# Minibinder variants against ribosomal protein uS8

The target is uS8, an RNA-binding protein of the small ribosomal subunit.

Target sequence: MMTDPIADFFTRLRNGMQVRHPSVDMPNSKMKTRIAEILQGEGFIRNFKTKEDNKQGLLRVYLKYHNGSPCVRGIKRVSTPGRRVYVDKDHIPKVLNGLGVAIISTSQGLVTDQICREKGIGGEVVGYIW

The site combines acidic helical surfaces with neighbouring loops and strands that carry hydrophobic and basic side chains. An 85-residue minibinder meets it with helices 2 and 3.

Starting binder: GLPELERLVRRAKRAMRRRLEAAERVSDEEAGRAVSQVRRMVFRVHVGGERVGTEPAERAVRDFDRFSHEVLMRIREIAWRKMRQ

In silico complex, binder last:
């Protein structure tokens, strides 16, 4: 039984980029889909697709490279089942002086640090991407 | 309406080009602020597109997204290269 599916997702992305795979596949979830949407919207991945398989579905993430290097320099799981990390609206994290992105779980769903600042809301820090 | 959205897009693109053109010359802290400003402009364009809510507005935002994603990628890449030096 997997105890942190999001950490697994981050690990699959990191490993795929390290070896320069064009894409990575995994079982989908609503949370993984939402993270992929955020990554695409920030320009970190090319695209993603989902496919129904009469279970949770399949997620394929198309990785993005520039001059042979991954567009994602790093990806970090922050809040985990064993140690949760929360921030209020005044303490939204700034990743690499603003170059990176934080994914925050809020009452409105998974959003970015930018959305949290614009709307004045906080939440649980899922992870960082840079 | 759509004319106001298109003016917003043009202003945002111009501001984004200026930040990209300056990227080689700015500190990593300044580059981080530039990325944050670009991301704020993207948010405002999306809000504007939703307020108009028509197919031409949605198309304008999609075209804008392609441009903005390229700008973000380029500023980040320049900043990361400079940080390794």
């Amino acid at each position: 039984m997997m105890t942190d599916p999001i950490a697994d997702f981050f690990t699959r992305l990191r490993n795929g980029m390290q070896v320069r795979h064009p894409s990575v596949d995994m079982p989908n979830s609503k949370m993984k889909t939402r993270i992929a949407e955020i990554l695409q919207g920030e320009g970190f991945i090319r695209n993603f697709k989902t496919k129904e398989d009469n279970k949770q579905g399949l997620l394929r993430v198309y990785l993005k490279y520039h001059n042979g290097s991954p567009c994602v320099r790093g990806i970090k799981r922050v809040s985990t089942p064993g140690r949760r990390v929360y921030v209020d609206k005044d303490h939204i994290p700034k990743v690499l002086n603003g170059l990176g992105v934080a994914i925050i779980s809020t009452s409105q769903g998974l959003v970015t640090d930018q959305i949290c600042r614009e709307k004045g809301i906080g939440g649980e820090v899922v992870g960082y991407i840079w | 309406g759509l004319p106001e959205l298109e003016r917003l897009v043009r202003r945002a693109k111009r501001a984004m080009r200026r930040r990209l053109e300056a990227a080689e010359r700015v500190s990593d802290e300044e580059a981080g602020r530039a990325v944050s400003q670009v991301r704020r402009m993207v948010f405002r364009v999306h809000v504007g597109g939703e307020r108009v809510g028509t197919e031409p507005a949605e198309r304008a935002v999609r075209d804008f997204d392609r441009f903005s994603h390229e700008v973000l990628m380029r500023i980040r890449e320049i900043a990361w290269r400079k940080m390794r030096q």

Binder helix 2 lies near target E42, D113, Q114 and E118, while helix 3 runs past target G41, F44, H66, L99 and W130. All structures and binding outcomes here are computer predictions, not measurements. Each design is compared with the parent, the best sequence up to that point.

## Design 1: L72Y

L72Y ranks far worse than the parent. The helix 3 leucine only grazes target E42, and with tyrosine the binder has no reliable placement. The larger ring may not fit here.

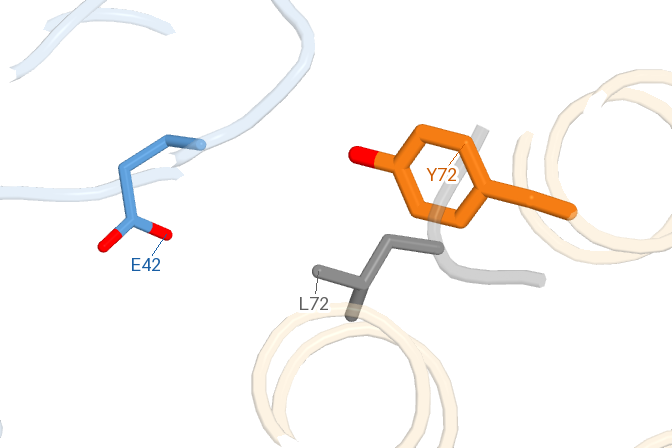
L72Y beside target E42, with the old side chain in gray, the new one in orange and the target residue in blue. These views use one predicted model apiece and draw its polar contacts as dashes; the text counts only contacts that most of the models share.

## Design 2: L72E

With L72E, computed binding goes down sharply. No dependable complex emerges. Repulsion from target E42 is plausible, but since tyrosine also fares badly, the broader inference is that position 72 prefers a moderately sized nonpolar side chain.

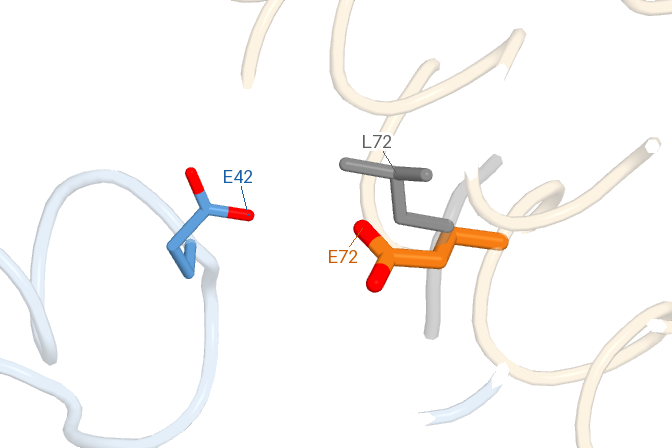
L72E next to target E42.

## Design 3: R39Y

R39Y sends computed binding far down. In the parent, this helix 2 arginine rests against target E42 and Q114 and forms salt bridges with E42 and D113. Neutral tyrosine cannot make those bridges, and the binder's position becomes uncertain.

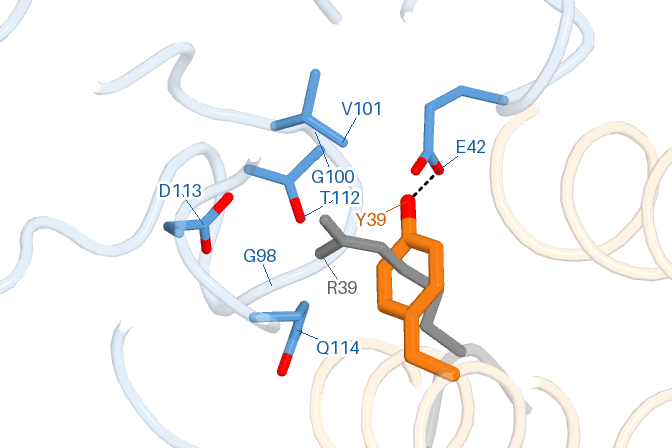
R39Y among target E42, D113 and Q114.

## Design 4: D28L

The D28L variant ranks far worse. Its docking is unresolved, although the original helix 2 aspartate has no stable contact with the target. The contacts do not explain this loss.

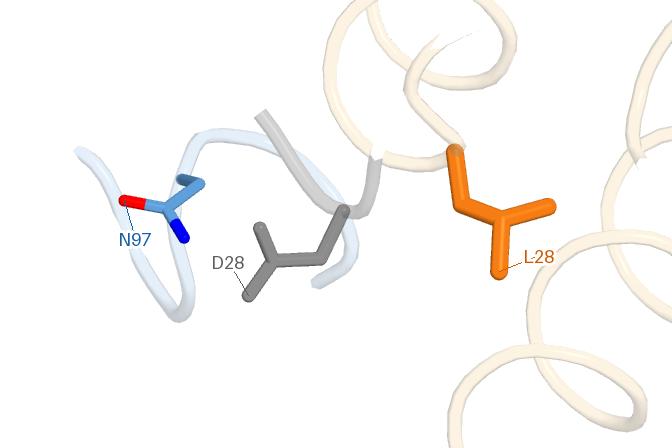
D28L, overlaid on the parent's pose, near target N97.

## Design 5: R76W

Computed binding drops steeply with R76W. The helix 3 arginine hydrogen-bonds to the backbone of target E42 and L99, pairs with the charge of E42 and lies against F44. Tryptophan yields no trustworthy complex, probably because a neutral ring cannot reproduce this polar network.

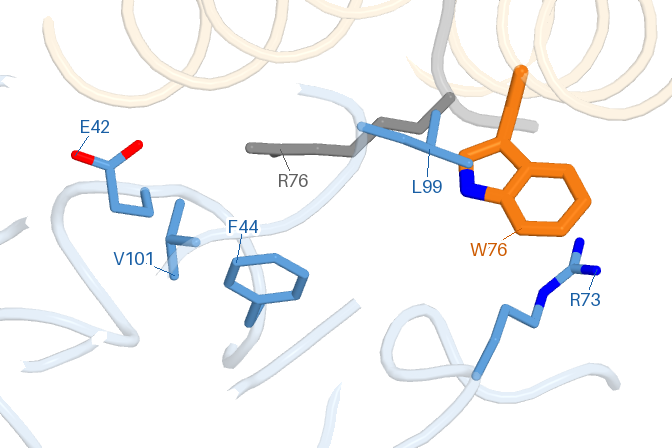
R76W with target E42, F44 and L99.

## Design 6: R39L

R39L ranks far below the parent. Leucine keeps some of arginine's hydrocarbon character but has no charge for target E42 and D113, and the binder finds no clear docking position.

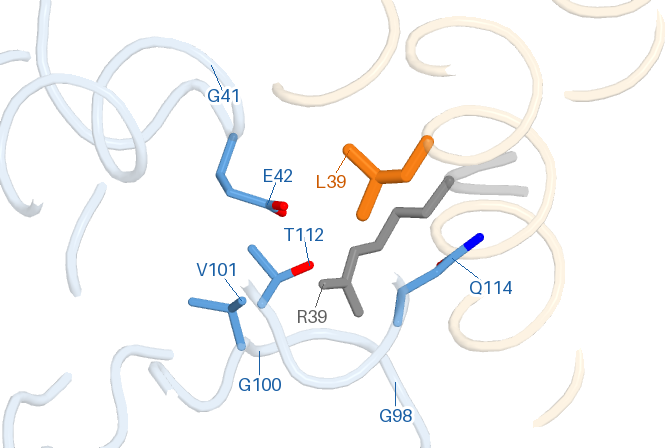
R39L near target E42, V101 and Q114.

## Design 7: R39I

For R39I, computed binding falls a long way. Branched isoleucine also leaves the complex unresolved, reinforcing the idea that hydrophobic bulk cannot replace arginine's two salt bridges.

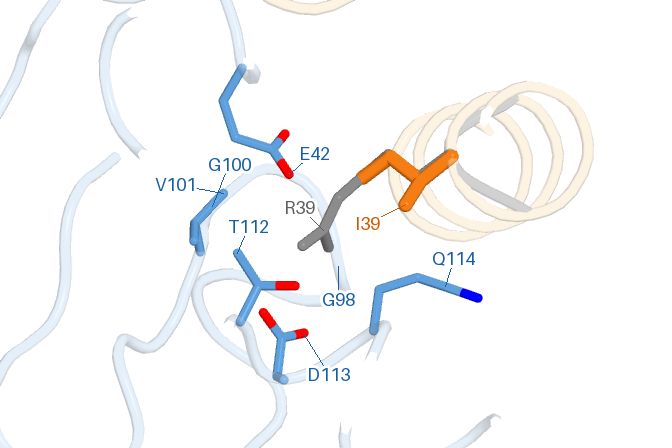
R39I, superimposed on the parent's pose, with target E42, D113 and Q114.

## Design 8: R39S

R39S ranks worse. Serine hydrogen-bonds to target E42, but both salt bridges disappear. Binder V35, H69 and M73 also lose their packing against target L99, G43 and H66, respectively. Keeping one polar link may explain why the penalty is milder than for leucine or isoleucine.

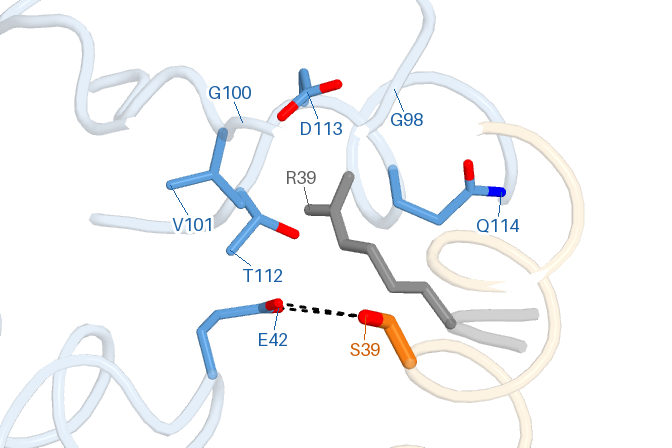
R39S facing target E42, D113 and Q114.

## Design 9: R76L

R76L brings computed binding down heavily. The leucine side chain can neither hydrogen-bond to the target backbone nor pair with target E42 as arginine does, and no convincing arrangement is predicted.

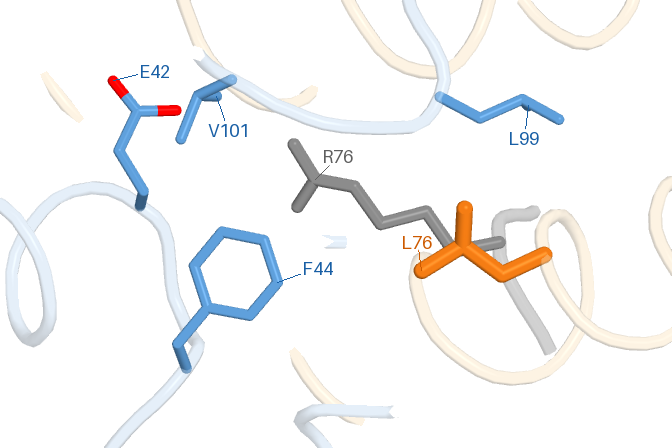
R76L beside target E42, F44, L99 and V101.

## Design 10: W80E

Computed binding goes down with W80E. The helix 3 tryptophan lies against target R73 and W130. Glutamate keeps contact with R73 and adds a salt bridge to it, but loses W130. Aromatic packing appears to be worth more here than the charge pair.

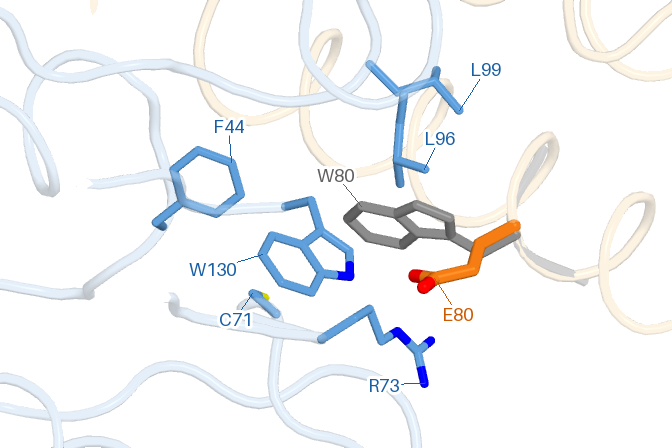
W80E with target R73, L96 and W130.

## Design 11: R40P

R40P ranks much worse. The parent's arginine rests on target E118 and forms a salt bridge with it, whereas the variant cannot be placed reliably. Proline removes the charge and probably distorts helix 2, and this design cannot separate the two effects.

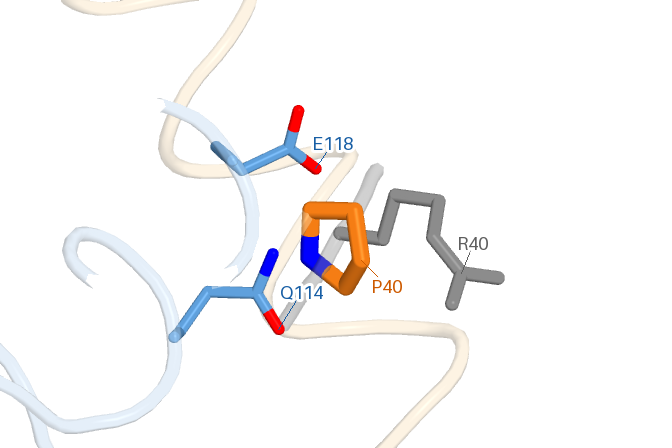
R40P opposite target Q114 and E118.

## Design 12: V35N

V35N leaves computed binding essentially unchanged. Like valine, the helix 2 asparagine sits against target L99. It adds a hydrogen bond to the backbone of target G98, and binder R39 gains one to that of target G100. The cost of stripping water from these groups may cancel the benefit. The starting binder remains the parent.

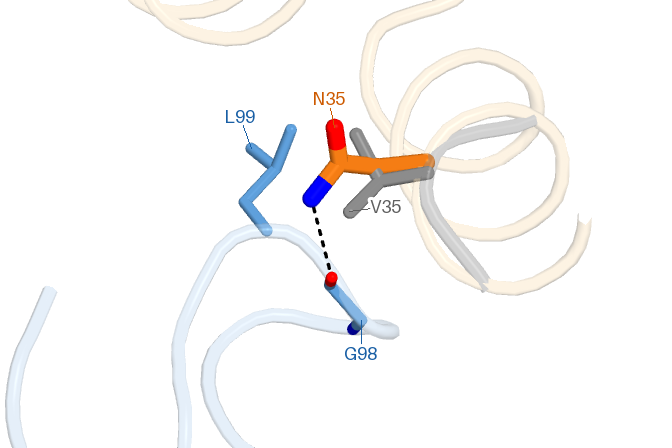
V35N alongside target G98 and L99.

## Design 13: A31L

With A31L, computed binding goes up sharply. Both alanine and leucine, on helix 2, only brush target L99. Elsewhere, binder V35 gains packing against target G98, and binder R76 loses its salt bridge to target E42. Leucine may help seat the helix beside the target loop, but these contacts do not account for so large a gain. A31L is carried forward.

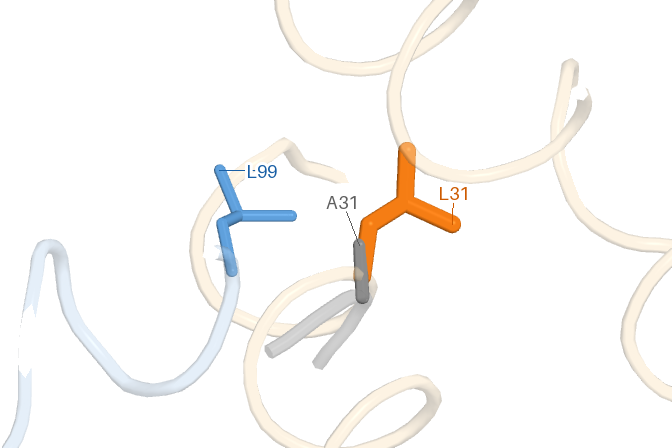
A31L near target L99.

## Design 14: G32N

G32N ranks far worse than the new parent. The helix 2 glycine lightly touches target N97, G98 and L99, while asparagine presses on N97. Binder V35 loses its contact with target G98, although binder L72 gains packing with target E42, and binder R76 regains its E42 salt bridge and rests on target L99. A side chain at position 32 may keep the helix from approaching the loop closely.

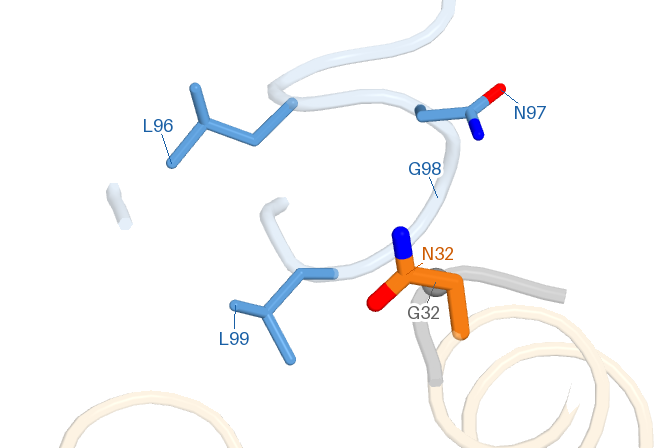
G32N against target L96, N97, G98 and L99.

## Design 15: R76V

R76V causes a large fall in computed binding. In this parent, the arginine lies against target F44 and hydrogen-bonds to the backbone of L99. Short, nonpolar valine leaves the docking uncertain. Arginine's reach and hydrogen bonding therefore seem to matter even when its salt bridge is absent.

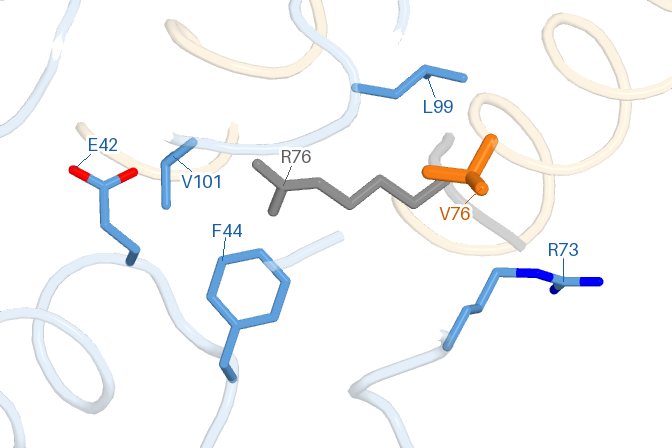
R76V with target E42, F44 and L99.

## Design 16: W80F

W80F ranks better. Phenylalanine keeps the contacts that tryptophan makes in this parent, with target R73, L96 and W130, and binder R39 picks up packing against target V101. The smaller ring may fit more comfortably while preserving the aromatic surface that glutamate lacks. The parent becomes A31L+W80F.

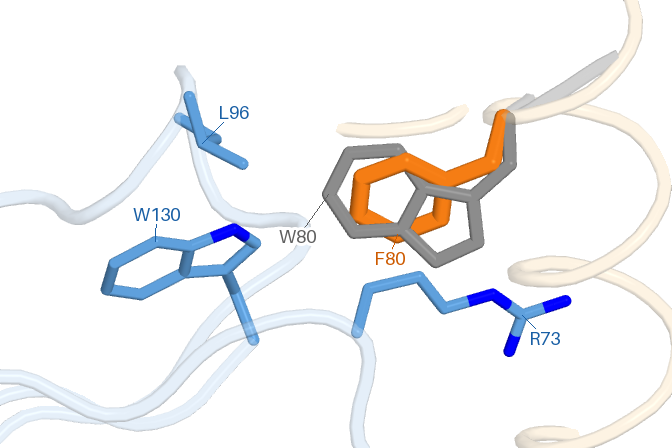
W80F among target R73, L96 and W130.

## Design 17: H69A

Computed binding rises with H69A. The helix 3 histidine contacts target G41 and G43 and hydrogen-bonds to the G41 backbone, while alanine keeps only the G41 packing. Binder E70 gains a salt bridge to target K64, and binder R39 and L72 settle against target E42. In exchange, binder V35 loses target G98 and L99, and binder R39 loses target V101. The smaller residue may let helix 3 sit more favorably, outweighing the lost hydrogen bond. H69A joins the parent.

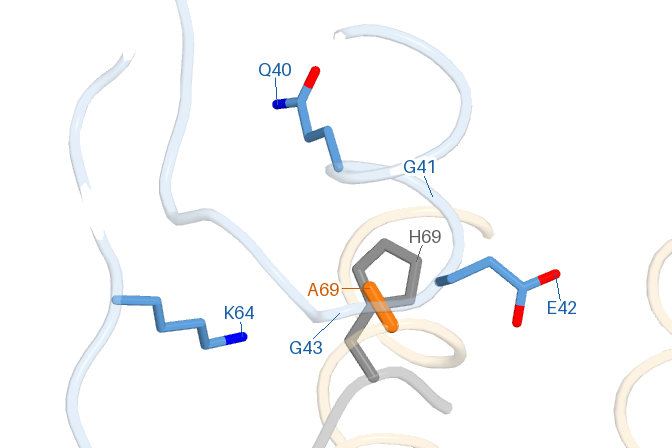
H69A near target G41, E42, G43 and K64.

## Design 18: R39Y

On the updated parent, R39Y ranks far worse. This time tyrosine has a defined position, touching target E42 and Q114 and hydrogen-bonding to E42. However, arginine's salt bridges to E42 and D113 are gone, and binder F43 loses contact with target E118. Positive charge seems valuable here despite the nearby target R117.

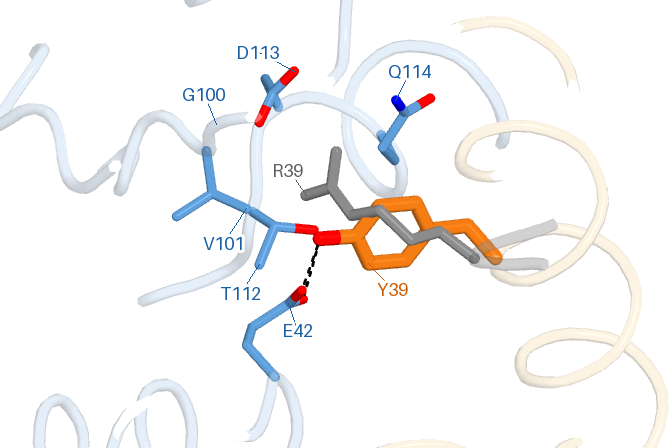
R39Y with target E42, D113 and Q114.

## The final design

The best design is A31L+H69A+W80F. It ranks far better than the start, and its interface is predicted with confidence.

Final binder: GLPELERLVRRAKRAMRRRLEAAERVSDEELGRAVSQVRRMVFRVHVGGERVGTEPAERAVRDFDRFSAEVLMRIREIAFRKMRQ

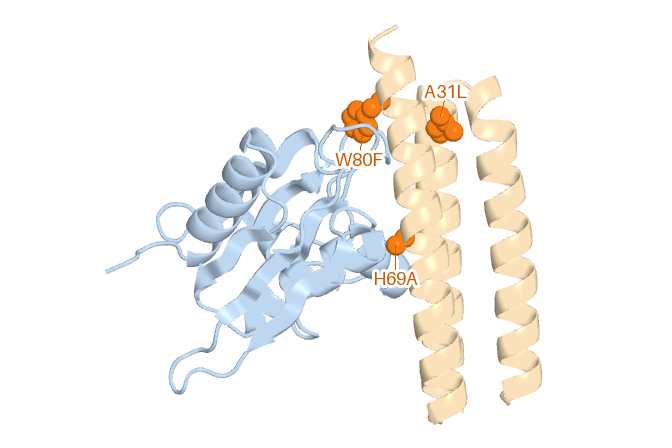
The final complex, with the target in pale blue, the binder in pale orange and the side chains changed by A31L+H69A+W80F as orange spheres.

## What uS8 wants from a binder

The predictions favor two binder arginines around target E42. R39 bridges target E42 and D113, while R76 reaches the backbone of target E42 and L99 and lies against F44. Every replacement tried at either position ranks worse.

Around them, binder R40 and E70 pair with target E118 and K64, respectively. Binder F43 rests on target E118 and K119, binder M73 and E77 meet target H66, and binder A79 covers target L99. Of these supporting positions, only 40 is varied, and only to proline.

Computed binding also favors an aromatic residue at binder position 80, with phenylalanine ahead of tryptophan, along with a small alanine at 69, leucine at 31 and 72, and glycine at 32. Position 35 accepts valine or asparagine in the starting binder.

The predictions argue against neutral replacements for R39 or R76, tyrosine or glutamate at 72, glutamate at 80, proline at 40, asparagine at 32 and, for unclear reasons, leucine at 28. On this surface, an added hydrogen bond or salt bridge does not by itself raise predicted binding.